Engineer: The target is a lipoprotein from Campylobacter.

Target sequence: MKRILIFLTALFFVGCASSQPKIPIADAYKFDKIEYNHIQAHNPTKFTYQSKESVEAKYNEGLKSLLKKENLLNQSSKDELKISVWHRRMFGGEATPFPSDRIGGIFVSYEIKIIRDGQILRDYALNESMYDPGFFGNLKTIVGQNKDDSYENSAIDAFVRDIIKTLEELK

Starting minibinder: MSLKEEVKEFVKLMKEIVKIDEDFTDEEREKVYDFLDDNPEEAMKKFKKYPFPGVPGFSNKELRFLLLFLVSQ

Analyst: Every structure and binding outcome here is a computed prediction, with no experimental measurement behind it.

Engineer: Imagine a design that differs from the starting binder only by G57→M. How would its affinity compare?

Analyst: Higher, by prediction, so it becomes the parent sequence. This loop glycine only grazes the target's M90, G92, G93 and G104. Methionine rests against M90 and G104, probably filling space that glycine leaves empty. The binder's P56 shifts from the target's M90, F107 and M130 toward G104, and the binder's N60 gains a hydrogen bond to the target's R102.

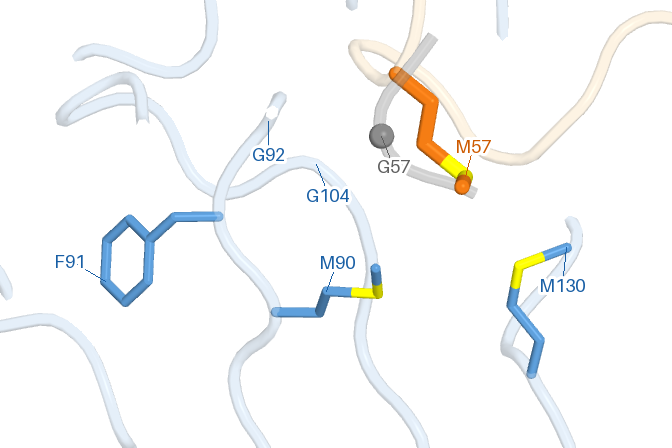
G57→M beside the target's M90, G92 and G104, with the old side chain gray, the new one orange and target residues blue. Each close-up shows one of several predicted models, with close polar atoms joined by dashes; the description keeps to bonds found in a majority of the models.

Engineer: Is E9→L an upgrade?

Analyst: More of a sidegrade in the predictions, so it is left out. Glutamate and leucine at this helix 1 position both lie against the target's F136. The glutamate's carbon stem may already supply enough nonpolar contact.

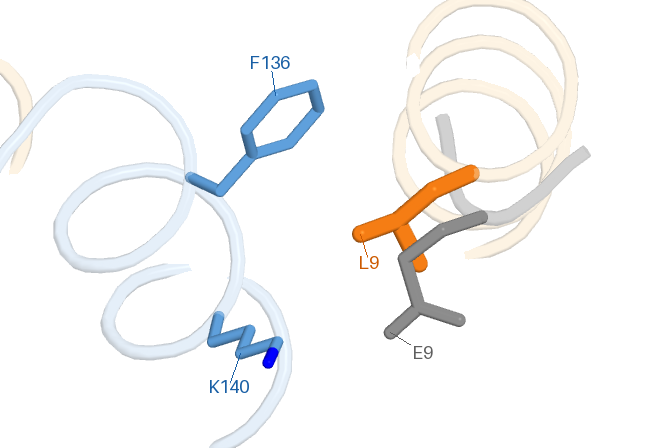
E9→L near the target's F136 and K140.

Engineer: Should K12→E go into the affinity-maturation round?

Analyst: It's optional, as predicted binding seems unaffected, and the parent sequence stays. Neither residue at this helix 1 position holds a steady contact with the target. The binder's E9 gains a salt bridge to the target's K140 while its N60 loses the bond to R102, changes that may offset each other.

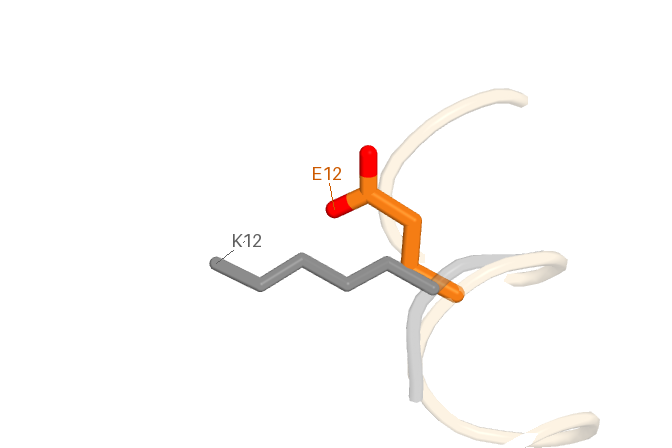
K12→E, with no target residue close enough to draw.

Engineer: How would affinity compare with F35→W/P56→S/F58→L?

Analyst: It is predicted to be higher, and all three mutations are carried forward. Position 35, in helix 2, has no steady target contact either way. In the loop, proline simply leans on the target's G104. Serine adds contact with I142 and hydrogen-bonds to N138 and the G104 backbone, while its own backbone bonds to R102. L58 also makes a backbone bond to R102, which phenylalanine only brushed. The new polar network is a plausible cause, but no single mutation can take the credit.

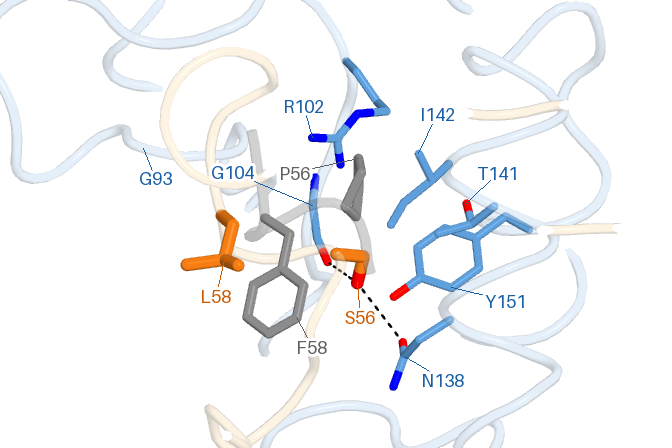
P56→S and F58→L among the target's R102, G104, N138 and I142.

Engineer: Is E9→L an upgrade on this new parent sequence?

Analyst: No, it is again a predicted sidegrade and isn't kept. Leucine meets the target's F136 just as glutamate does, so extra hydrophobicity here seems to buy nothing.

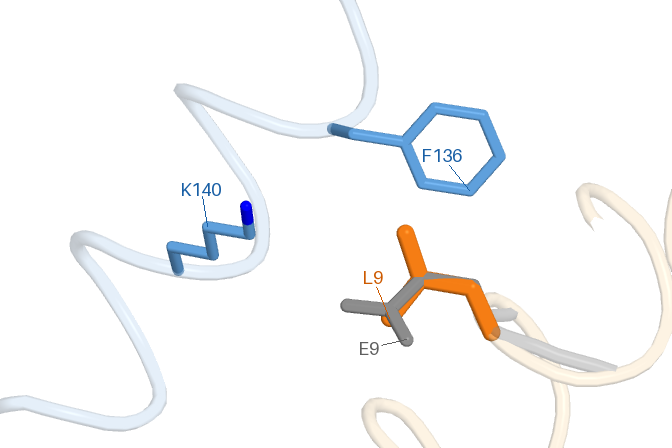
E9→L beside the target's F136 and K140.

Engineer: Should I17→A/L63→F go into the maturation round?

Analyst: No, the pair is predicted to undermine binding. I17 in helix 1 covers the target's I142 and V143, whereas alanine reaches only I142. In helix 4, phenylalanine touches I142 as leucine did. The binder's S56 also loses its hydrogen bond to N138 and its contact with I142. Thinner nonpolar cover or crowding by the ring could each be responsible.

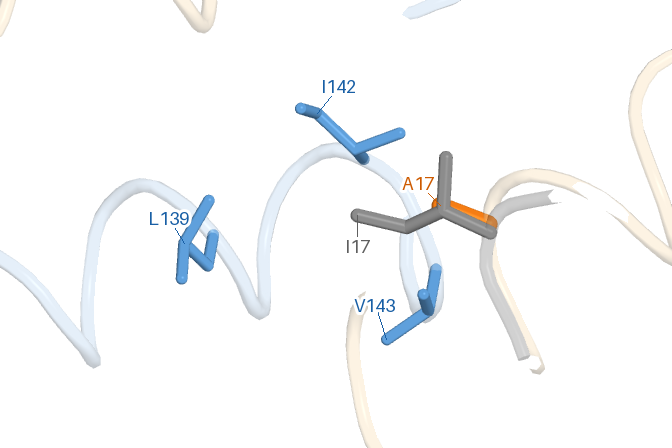
I17→A facing the target's L139, I142 and V143.

Engineer: Imagine the parent sequence with F10→M/L63→E. What happens to affinity?

Analyst: The predicted affinity is far lower, so both are dropped. In the parent sequence, F10 in helix 1 sits against the target's F135 and L139, and L63 against I142. This design can't be placed reliably, so its contacts are unknown. A charge beside nonpolar I142 could be costly, though the methionine may contribute too.

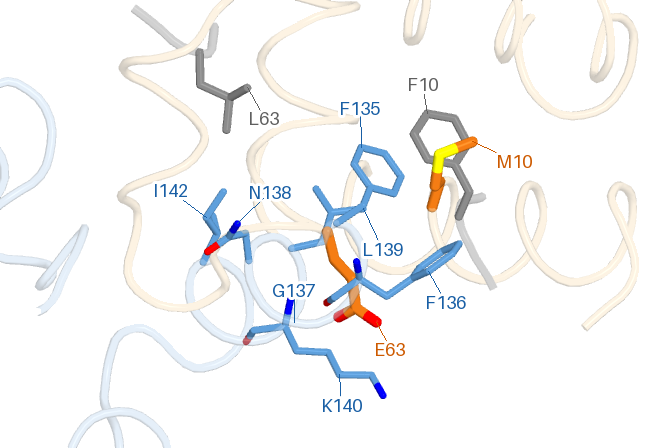
F10→M and L63→E laid onto the parent's pose, near the target's F135, L139 and I142.

Engineer: Is V55→M an upgrade?

Analyst: No, it's a predicted downgrade and is set aside. This loop valine skims the target's N138, L139 and I142, and methionine skims only I142. The binder's N60 also loses its bond to R102, although some nonpolar contacts appear elsewhere. The longer, flexible chain seems to find no snug fit.

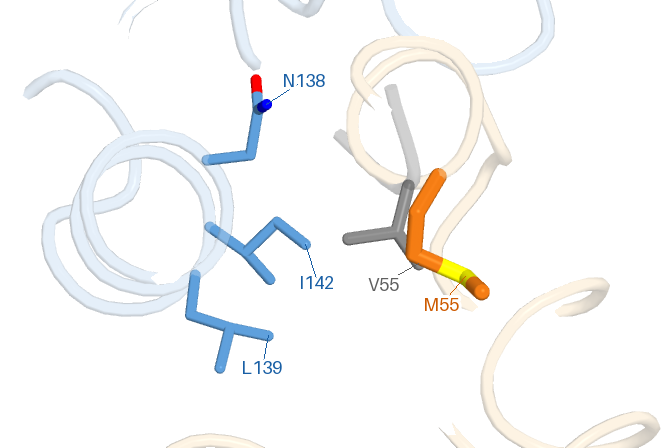
V55→M near the target's N138, L139 and I142.

Engineer: Does M1→Y/L58→N/N60→D belong in the maturation round?

Analyst: No, it seems to weaken modelled binding. Position 1 has no steady target contact before or after. The binder shifts on the target, and positions 56, 58 and 60 all lose their hydrogen bonds to R102, with S56 also losing its bond to G104. Aspartate might seem a natural partner for arginine, yet D60, in helix 4, only grazes S100 and R102. Loop geometry may matter more here than matching charges.

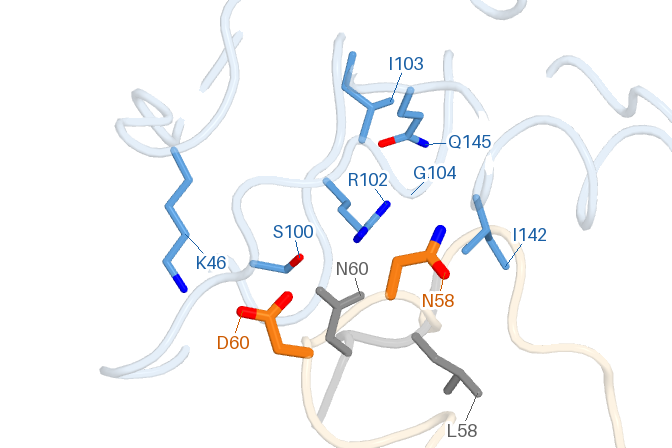
L58→N and N60→D near the target's S100, R102 and G104.

Engineer: How would a design carrying F10→W/E62→T compare in affinity?

Analyst: Far lower, according to the prediction, so the parent sequence stands. F10 normally meets the target's F135 and L139, while E62 in helix 4 lightly touches G93 and T96. No dependable binding arrangement emerges for this design. Tryptophan may be too bulky for the site, but its effect can't be separated from the threonine's.

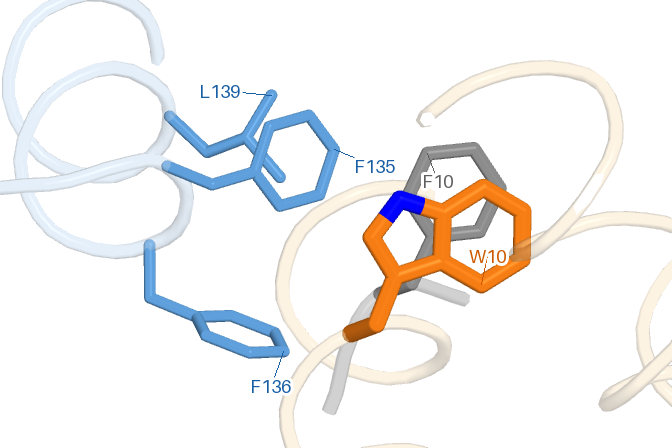
F10→W near the target's F135, F136 and L139.

Engineer: Is M14→W/S56→Y an upgrade?

Analyst: No, a large predicted downgrade, and neither is kept. Tryptophan in helix 1 contacts the target's L139, as methionine did. Tyrosine retains the backbone bond to R102 and lies against N138, L139 and I142, but loses serine's hydrogen bonds to G104 and N138. Its hydroxyl probably sits too far out to replace serine's, though the bulk at 14 could also hurt.

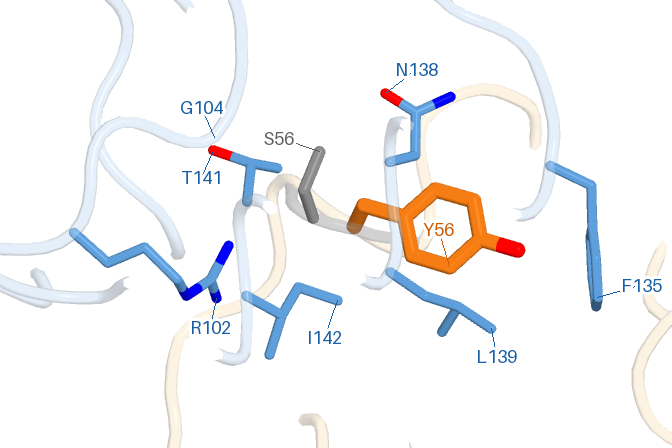
S56→Y among the target's R102, G104, N138, L139 and I142.

Engineer: Should F10→L/V55→F go into the maturation round?

Analyst: Yes, the pair seems to boost predicted binding and gives the new parent sequence. Leucine keeps contact with the target's F135 but gives up L139. F55 now rests on L139, which valine only skimmed, and the backbones of the binder's P53, F55 and S56 all gain hydrogen bonds to N138. A rigid ring may seat the loop where methionine could not, perhaps using room freed at position 10. Neither mutation appears alone, so that remains an inference.

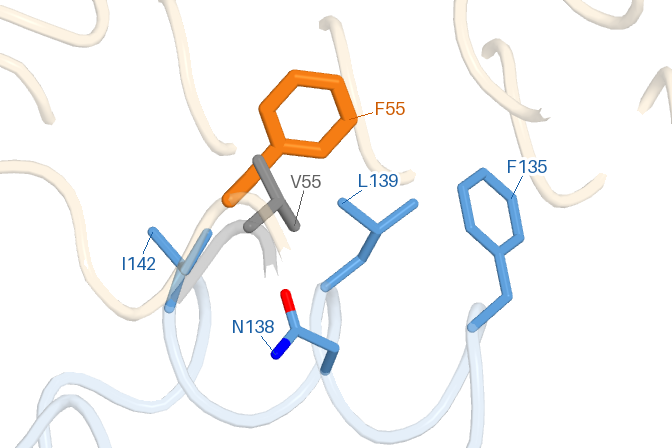
V55→F beside the target's F135, N138, L139 and I142.

Engineer: Imagine restoring the original loop residues with S56→P/L58→F. How would affinity compare?

Analyst: It is expected to be far lower, so S56 and L58 stay. Both positions keep their backbone bonds to the target's R102. But proline has neither a hydroxyl nor a backbone NH, and position 56 loses its hydrogen bonds to G104 and N138. The binder's P53 and F55 lose theirs to N138 as well. This suggests that serine organizes the loop, although F58 may share the blame.

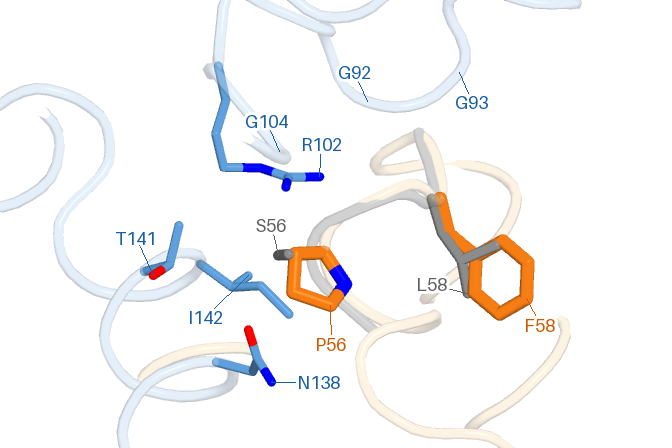
S56→P and L58→F near the target's R102, G104, N138 and I142.

Engineer: Is E9→G/I20→L/L63→F an upgrade?

Analyst: No, it's a steep predicted downgrade and is discarded. In the parent sequence, E9 touches the target's F136, I20 meets V143 and Q145, and L63 meets I142. The new placement is too uncertain to read contacts from. Glycine removes a side chain and may loosen helix 1, while the other mutations reshape the cover around I142 and V143. Both designs with F63 fare worse, but neither isolates it.

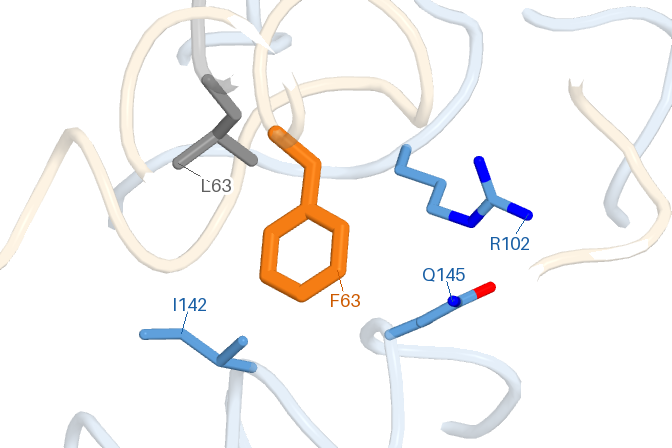
L63→F near the target's R102, I142 and Q145.

Engineer: Should E6→D/M44→Q go into the maturation round?

Analyst: No, the pair seems to undermine predicted binding severely. E6 in helix 1 lies against the target's F136, which M44 in helix 3 just brushes. The design has no trustworthy bound position. A shorter acid and a more polar side chain might leave F136 less covered, but those contacts hardly explain so large a loss.

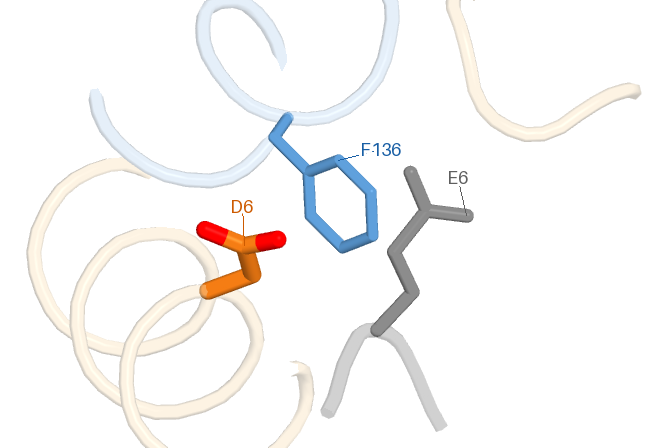
E6→D laid onto the parent's pose, beside the target's F136.

Engineer: Which design is best overall?

Analyst: The one carrying F10→L/F35→W/V55→F/P56→S/G57→M/F58→L. It is predicted to bind far better than the starting binder, with a confidently modelled interface.

Final sequence: MSLKEEVKELVKLMKEIVKIDEDFTDEEREKVYDWLDDNPEEAMKKFKKYPFPGFSMLSNKELRFLLLFLVSQ

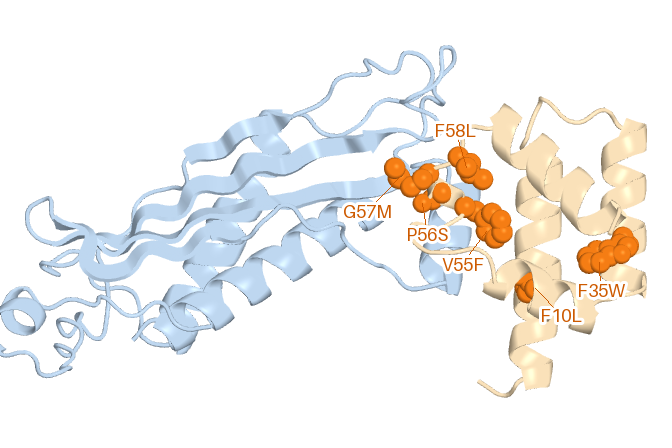
The whole final complex, with the target pale blue, the binder pale orange and side chains that differ from the start as orange spheres.

Engineer: What does this target want from a binder?

Analyst: The predictions favor nonpolar cover for the target's helical F135, F136, L139, I142 and V143. The binder supplies it through L10, L13, M14, I17, I20, F55 and L63, helped by the carbon stems of E6, E9, E16 and K48. Leucine at 10 with an aromatic ring at 55 is the favored pairing.

They also favor a closely fitted loop. Small, polar S56 bonds to the target's G104 and N138, backbone groups engage N138 and R102, and N60 adds a bond to R102. The long, nonpolar M57, the only gain traced to a single mutation, ends up against the target's M90, G104, F107 and M130.

The mutations tried at 9 and 12 offer nothing alone, and methionine at 55 is disfavored. On the less certain evidence of combined mutations, avoid proline or tyrosine at 56, tryptophan at 10 or 14, methionine at 10, smaller residues at 6 or 17, a charge or ring at 63, and changes at 58 and 60 that disturb the bonds to the target's R102.